Nanobody variants against 4-oxalocrotonate tautomerase

Target, 4-oxalocrotonate tautomerase from Atopomonas hussainii: MPLYNLACRTPLSATQRQSVATLITQAHCHVTTALPHYVNVVFSDNWALPAGIEVSILGGVRIGGTRTHAVVEKLKRALVAATAQGCGLTPAAVAISTVGMPAQWIIEGGEVMPEPGAEPGANHPQAQHQAQ

Starting nanobody (VHH): EVQLQASGGGLVQPGGSLRLSCAASGITSTIMNMSWYRQAPGKQREVVATILFSGKTLYQDSVEGRFTISRDMAKNTVYLQMNSLKPEDTAVYFCNALDLDDDGEMYWGQGTQVTVSS

Predicted structure:
């Protein structure tokens, strides 16, 4: 987590998808200080999007802890710009919606996700419990 | 305010080389991705190459292996070295900056014409 679903009006090439995902990952990690390997980007195409929209992003992101409302709004703007840069679009052609999820709503590999800012290896002095 | 000045375009024969430059001024952040875009007559603008603030580079399939994007941080200048040019590379080339610290603000430079013809 996070998970970003990109609904595209027209197909992107494999190279375009990798480039866009790289830019989205950079933007997410820069804004949130998250580690890159937790960022998932999924693509689908041939969507009948609203006029003027070429890509629509639906993002599931953890909220709480260090991820204030202001941080989430900054993240949304950065993700739109990153997607536009990767696709060769203006930001106006990219739509975004996010669903904020408390960490306890997210189970990964059978483990409840830590609060944002409390992840293992996030430069915190306190040990983080890991099942198994 | 960030301003971008692109230069280095020109007329070149197929197989030739050009080096484009994009000098940036007014930068108050070093957390910027820089891109080269191009637009041929009657076609949509497309991304050619991007250099992330980390130094990672990304290329469009059609130019990978022929074009190299690089950055001189001391001069705040991004370059596009274009080798083995083909007629289909003929376009107006634009530089772009994305500032991740400025809420994802994008800045555009003036275009420079590259023409590849025999």
């Amino acid at each position: 987590m996070p998970l970003y679903n990109l609904a595209c009006r027209t197909p992107l090439s494999a190279t375009q998808r990798q480039s866009v995902a790289t830019l989205i990952t950079q933007a997410h990690c820069h804004v949130t200080t998250a580690l890159p390997h937790y960022v998932n980007v999924v693509f689908s195409d041939n969507w009948a999007l609203p006029a003027g929209i070429e890509v629509s992003i639906l993002g599931g992101v953890r909220i709480g802890g260090t991820r204030t409302h202001a941080v989430v709004e900054k993240l949304k703007r950065a993700l739109v710009a990153a997607t536009a840069q990767g696709c060769g679009l203006t930001p106006a052609a990219v739509a975004i919606s996010t669903v904020g999820m408390p960490a306890q709503w997210i189970i990964e590999g059978g483990e409840v996700m830590p609060e944002p800012g409390a992840e293992p290896g996030a430069n915190h002095p306190q040990a983080q419990h890991q099942a198994q | 305010e960030v301003q971008l000045q692109a230069s280095g375009g020109g007329l070149v024969q197929p197989g030739g080389s050009l080096r484009l430059s994009c000098a940036a001024s007014g930068i108050t952040s070093t957390i910027m991705n820089m891109s080269w875009y191009r637009q041929a007559p009657g076609k949509q603008r497309e991304v050619v190459a991007t250099i992330l603030f980390s130094g990672k580079t990304l290329y469009q399939d059609s130019v990978e292996g022929r074009f190299t994007i690089s950055r001189d941080m001391a001069k705040n200048t991004v370059y596009l070295q274009m080798n083995s040019l083909k007629p289909e590379d003929t376009a107006v080339y634009f530089c772009n900056a994305l500032d991740l610290d400025d809420d994802g603000e994008m800045y555009w430079g003036q275009g420079t014409q590259v023409t590849v013809s025999s």

The site is mostly helical and spans two stretches of the target, Thr15 to His30 and Lys74 to Pro91. Numbering is sequential along each chain and follows no antibody scheme. All structures here are computer-generated, and every effect on binding is predicted from them rather than measured.

Along the first stretch, the binder's Leu52, Lys56, Leu58 and Leu100 cover target Ser19, Thr22, Leu23, Gln26 and Ala27, while binder Asp61 and Asp101 hydrogen-bond to target Thr15 and His30 respectively. In the second, target Gln85 forms hydrogen bonds with binder Asn33, Ser35 and Asn96, and through its backbone with Tyr37. Each variant is made from the parent, meaning the best design so far, and compared with it.

1. For the F53Y variant, binding to the target is predicted to stay about the same. Phe53, in the binder's CDR2, only grazes target Gln26, whereas tyrosine rests against it. The closer contact from this hydroxyl-bearing ring brings no clear benefit, and the parent keeps Phe53.

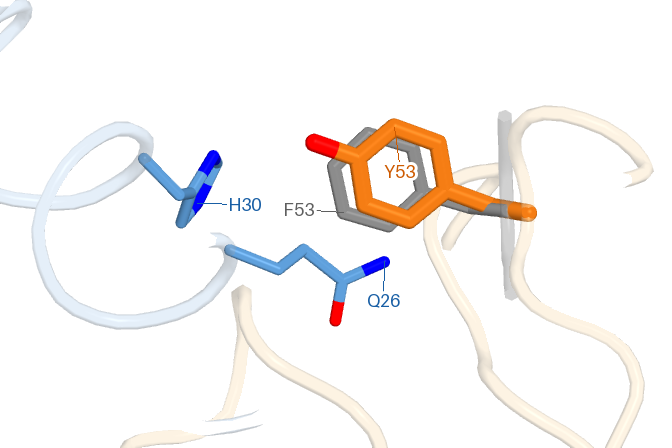
F53Y beside target Gln26 and His30, with the old side chain in gray, the new one in orange and target residues in blue. Throughout, dashed lines are the polar contacts of just the one model drawn; the text follows the consensus of the predictions, so the two can differ.

2. Variant L58D has far lower predicted affinity than the parent. The binder's framework residue Leu58 lies against Ser19, Thr22 and Leu23 on a target helix. The aspartate variant cannot be placed reliably, so its contacts are unknown. A short, charged side chain is plausibly a poor cover for this partly nonpolar patch. Leu58 stays.

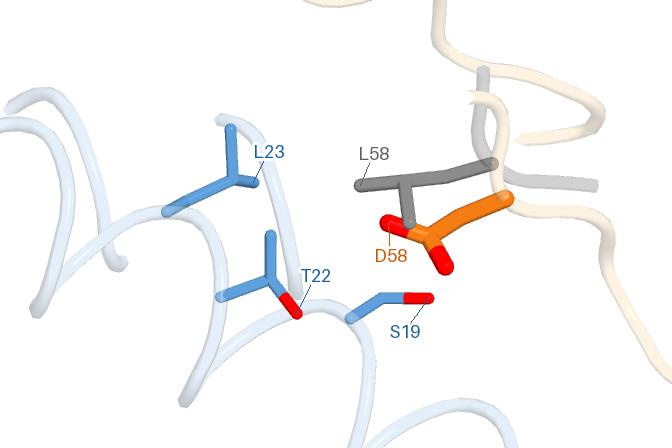
L58D with target Ser19, Thr22 and Leu23.

3. For N33Q, the prediction is a large reduction in binding. Asn33, in CDR1, links the two stretches of the site by hydrogen-bonding to target Gln26 and Gln85. Glutamine offers the same amide one carbon farther out, but yields no trustworthy model of the complex. The extra reach may spoil the bonding geometry. Asn33 is kept.

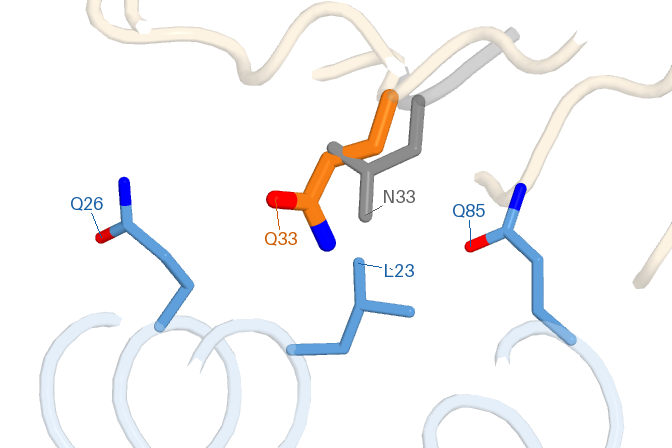
N33Q with target Leu23, Gln26 and Gln85.

4. Against the parent, M106F is predicted to leave binding essentially unchanged. Met106, in CDR3, contacts target Gln85 and Pro91. Phenylalanine keeps both and also reaches target Ala81 and Ala84. There appears to be room for a ring but little to gain from the wider coverage, and Met106 remains.

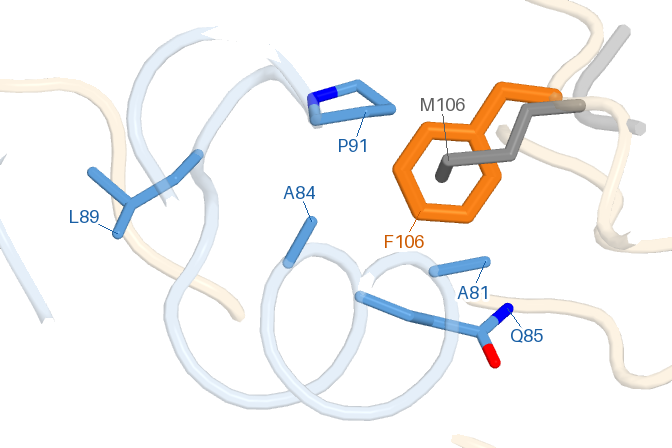
M106F with target Ala81, Ala84, Gln85, Leu89 and Pro91.

5. N33S greatly worsens computed affinity for the target. In place of an asparagine bonded to target Gln26 and Gln85, the binder has a serine, and no dependable bound arrangement emerges. Serine may be too short to bridge the pair. With longer and shorter polar residues both faring badly, the position seems to depend on asparagine's particular shape, which the parent retains.

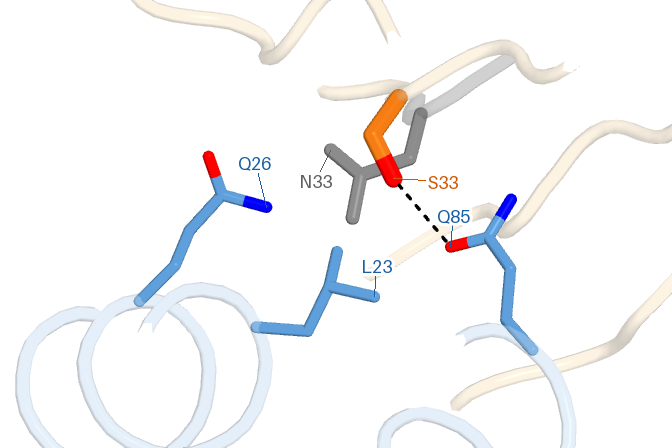
N33S with target Leu23, Gln26 and Gln85.

6. With I31N in place, predicted binding rises. This CDR1 residue sits against target His30 as either isoleucine or asparagine, so the contacts do not explain the gain. One possibility is that a polar amide suits the histidine and nearby water better than a hydrocarbon does. The mutation is carried forward in the new parent.

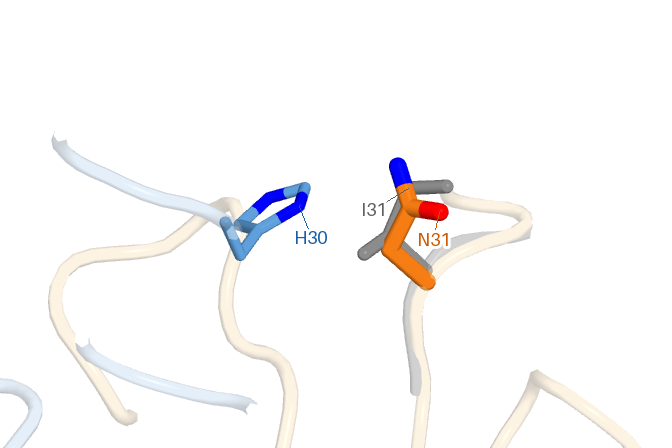
I31N with target His30.

7. For the D103E variant, binding is expected to persist much as before. Asp103, in CDR3, leans on target Arg77 and forms a salt bridge with it. The longer glutamate preserves the charge pairing without the close packing, suggesting that the length of the acid matters little. Asp103 stays.

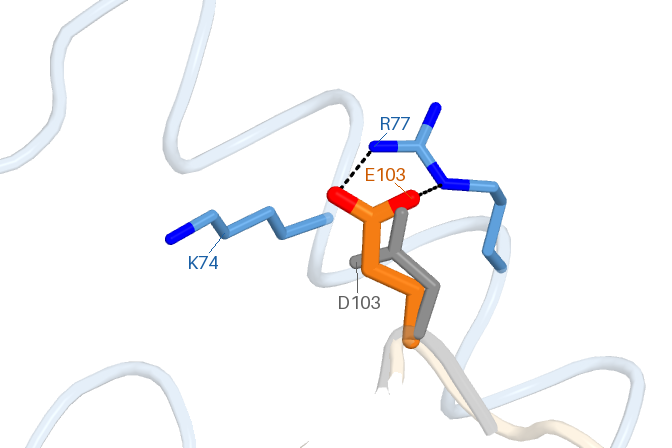
D103E with target Lys74 and Arg77.

8. Variant L98W has much lower modelled affinity than the parent. Leu98, in CDR3, contacts target Ala81 and Gln85, and tryptophan extends this to target Leu23 and Ala82. However, binder Leu100 loses contact with target Ala27, as does binder Met106 with target Pro91. The bulky indole probably makes room by displacing the surrounding loop. Leu98 is retained.

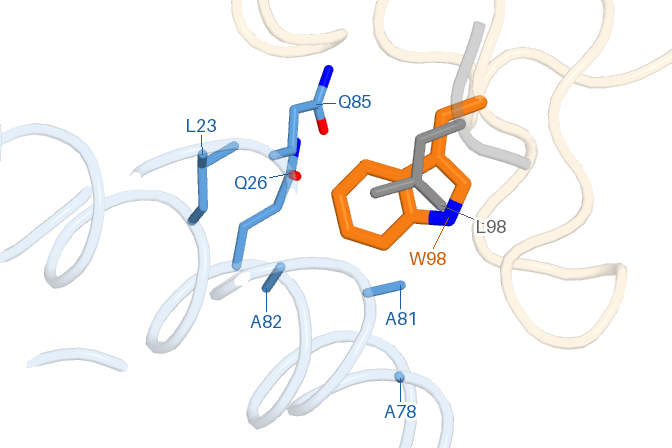
L98W with target Leu23, Gln26, Ala78, Ala81, Ala82 and Gln85.

9. For G104D, the prediction is no real change in binding. Gly104, in CDR3, has only marginal contact with target Ala81. Aspartate forms a salt bridge with target Lys74, lies against Arg77 and Ala78, and hydrogen-bonds to the Ala78 backbone. Meanwhile, binder Leu100 comes away from target Ala27. That loss, or the cost of stripping water from a charge, may cancel the gains. The mutation is not adopted.

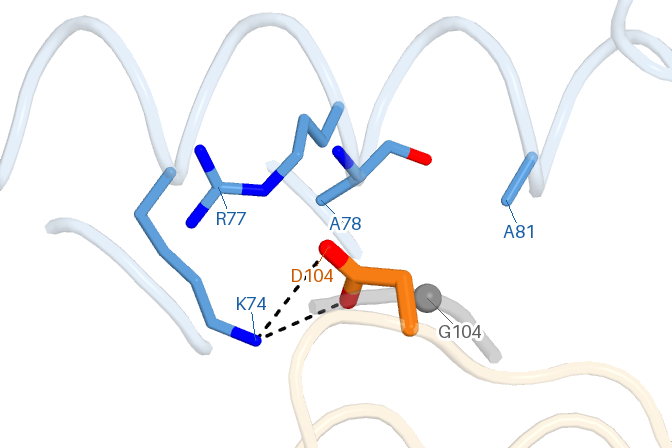
G104D with target Lys74, Arg77, Ala78 and Ala81.

10. Against the parent, D103G is predicted to bind about equally well. Removing the side chain removes its salt bridge and packing with target Arg77, leaving a glycine that just brushes target Lys74, Arg77 and Ala78. The salt bridge therefore seems to contribute little, as is common for charge pairs exposed to water. The parent is unchanged.

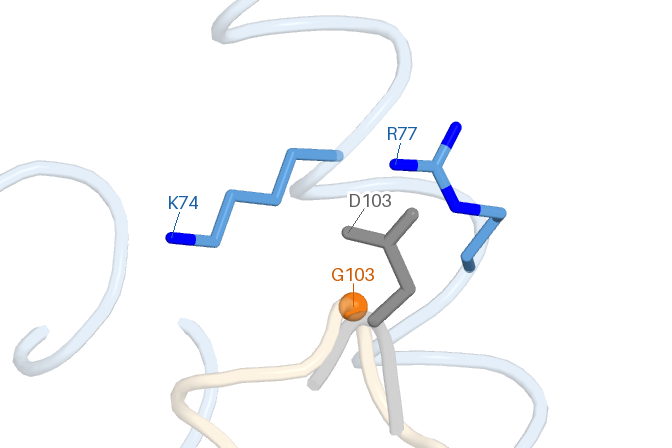
D103G with target Lys74 and Arg77.

11. L58Y sharply worsens predicted affinity. Like leucine, tyrosine contacts target Ser19 and Thr22, but it trades Leu23 for Gln18 and adds a hydrogen bond to Thr22. Elsewhere, binder Lys56 and Asp61 lose their packing against target Thr22 and Thr15 respectively, while binder Asp103 gains packing and a salt bridge with target Lys74. The larger ring may shift the binder and sacrifice a useful nonpolar contact with Leu23. Leu58 stays.

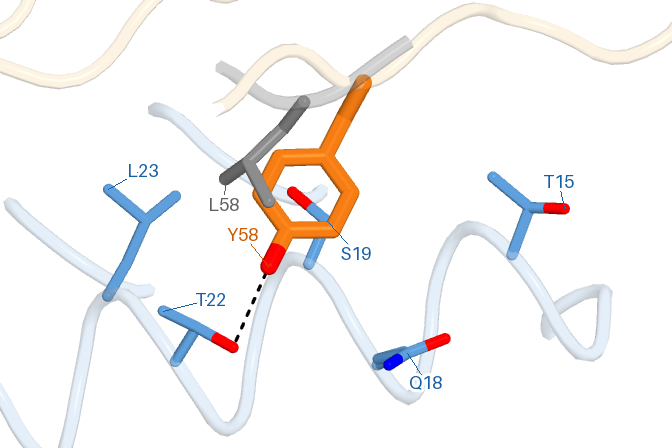
L58Y with target Thr15, Gln18, Ser19, Thr22 and Leu23.

12. With G104V in place, computed binding rises. Where glycine hardly reaches target Ala81, valine settles against target Lys74, Arg77 and Ala78. Binder Asp103 gives up its packing and salt bridge with Arg77. Aspartate at position 104 reaches the same target residues without benefit, so valine's advantage may lie in nonpolar contact with the alanine and the hydrocarbon stems of the lysine and arginine. G104V joins I31N in the parent.

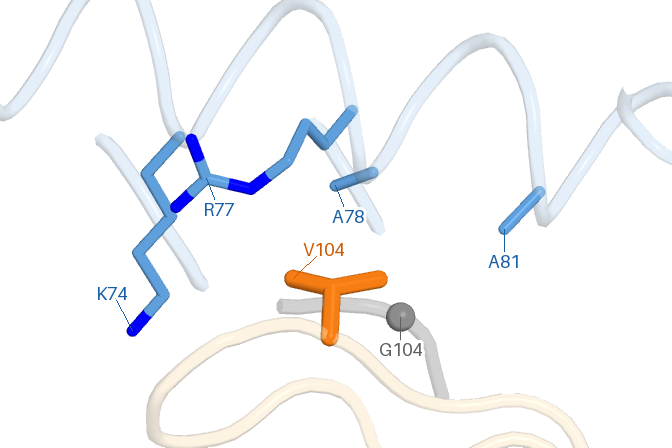
G104V with target Lys74, Arg77, Ala78 and Ala81.

13. For the L98S variant, binding is expected to deteriorate severely. In the current parent, Leu98 fits against target Ala81, Ala82 and Gln85. Serine scarcely reaches Ala81 and Gln85, and binder Val104 also loses contact with target Lys74. Taken with the tryptophan result, this suggests a space that serine underfills and an indole overfills. Leu98 is kept.

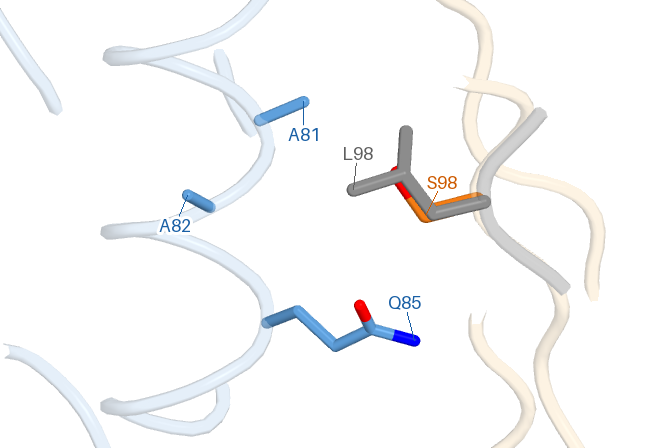
L98S with target Ala81, Ala82 and Gln85.

14. Variant D102G has predicted affinity similar to the parent's. Asp102, in CDR3, makes only glancing contact with target Lys74 and Arg77, and so does glycine. Although those residues are positively charged, the aspartate forms no salt bridge with them, which may be why it is dispensable. The parent keeps Asp102.

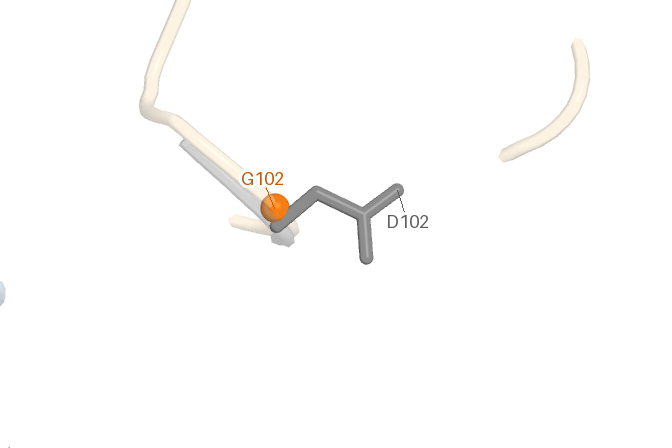
D102G, with no target residue near enough to be drawn.

15. For D102Y, the prediction is little effect on binding. Aspartate skims target Lys74 and Arg77, and tyrosine skims only Lys74. Since an acid, a glycine and a large ring all fare alike, this binder position probably lies outside the working interface. The mutation is not carried forward.

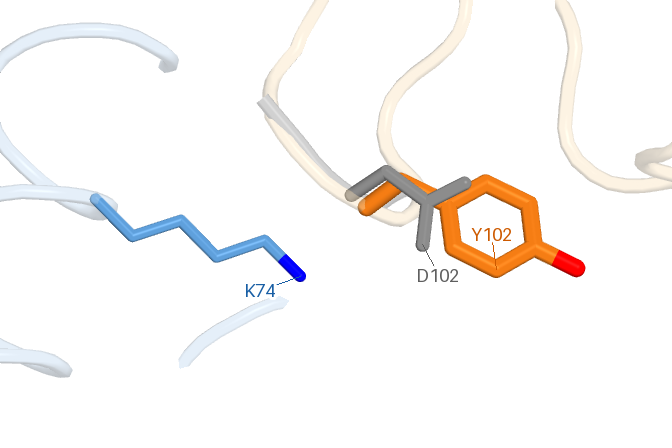
D102Y with target Lys74.

16. Against the parent, D103I is predicted to leave binding about level. With Val104 next to it, binder Asp103 hydrogen-bonds to target Arg77 through its own backbone, and isoleucine does the same. A main-chain bond needs no particular side chain, which likely explains the tolerance. Asp103 remains.

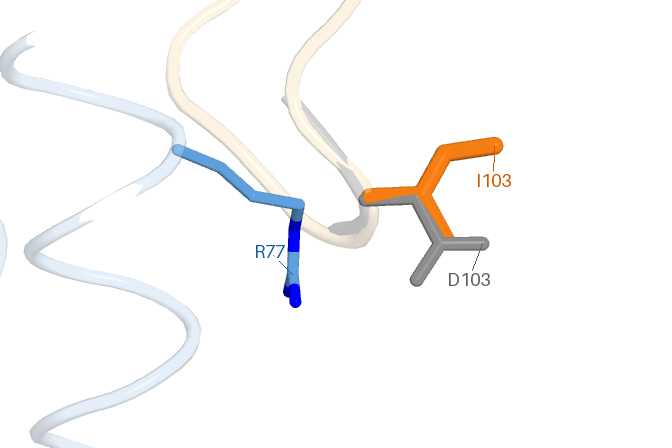
D103I with target Arg77.

17. L100H worsens modelled affinity for the target. Leu100, in CDR3, spans target Gln26, Ala27 and His30, whereas histidine keeps only the Ala27 contact. The flat, more polar ring seems to follow this helix surface less well than a branched hydrocarbon. Leu100 stays.

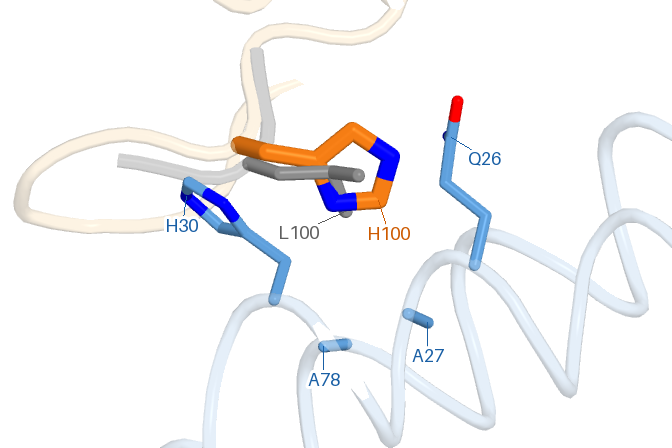
L100H with target Gln26, Ala27, His30 and Ala78.

The best design overall carries I31N and G104V. It is predicted to bind far better than the starting nanobody, and its interface is modelled with confidence.

Final sequence: EVQLQASGGGLVQPGGSLRLSCAASGITSTNMNMSWYRQAPGKQREVVATILFSGKTLYQDSVEGRFTISRDMAKNTVYLQMNSLKPEDTAVYFCNALDLDDDVEMYWGQGTQVTVSS

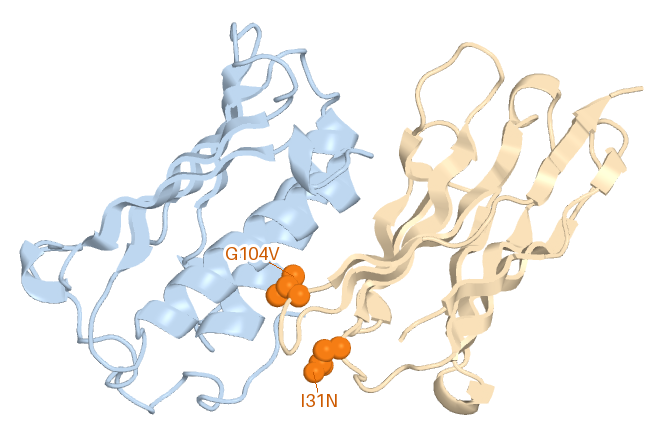
The final complex, with the target in pale blue, the binder in pale orange and the side chains that differ from the start as orange spheres.

Against this target, the predictions favor medium-sized nonpolar side chains along the helices. Binder Leu58 covers target Ser19, Thr22 and Leu23, binder Leu98 meets target Ala81, Ala82 and Gln85, and binder Leu100 lies across target Gln26, Ala27 and His30. Valine at binder position 104 extends this coverage to target Lys74, Arg77 and Ala78. They also favor asparagine at two CDR1 positions: 31, beside target His30, and 33, which in the final model hydrogen-bonds to target Gln26. The hydrogen bonds from binder Ser35, Tyr37, Asp61, Asn96 and Asp101 are present in both the starting and final models, but no variant tests their importance.

The predictions argue against lengthening or shortening Asn33, putting aspartate or tyrosine at 58, putting a much larger or a small polar residue at 98, or placing histidine at 100. Binder positions 53, 102, 103 and 106 accept the substitutions tried without clear gain. Adding or removing salt bridges to target Lys74 and Arg77 appears to matter less for predicted binding than side chains that fit the surface without disturbing the leucine contacts.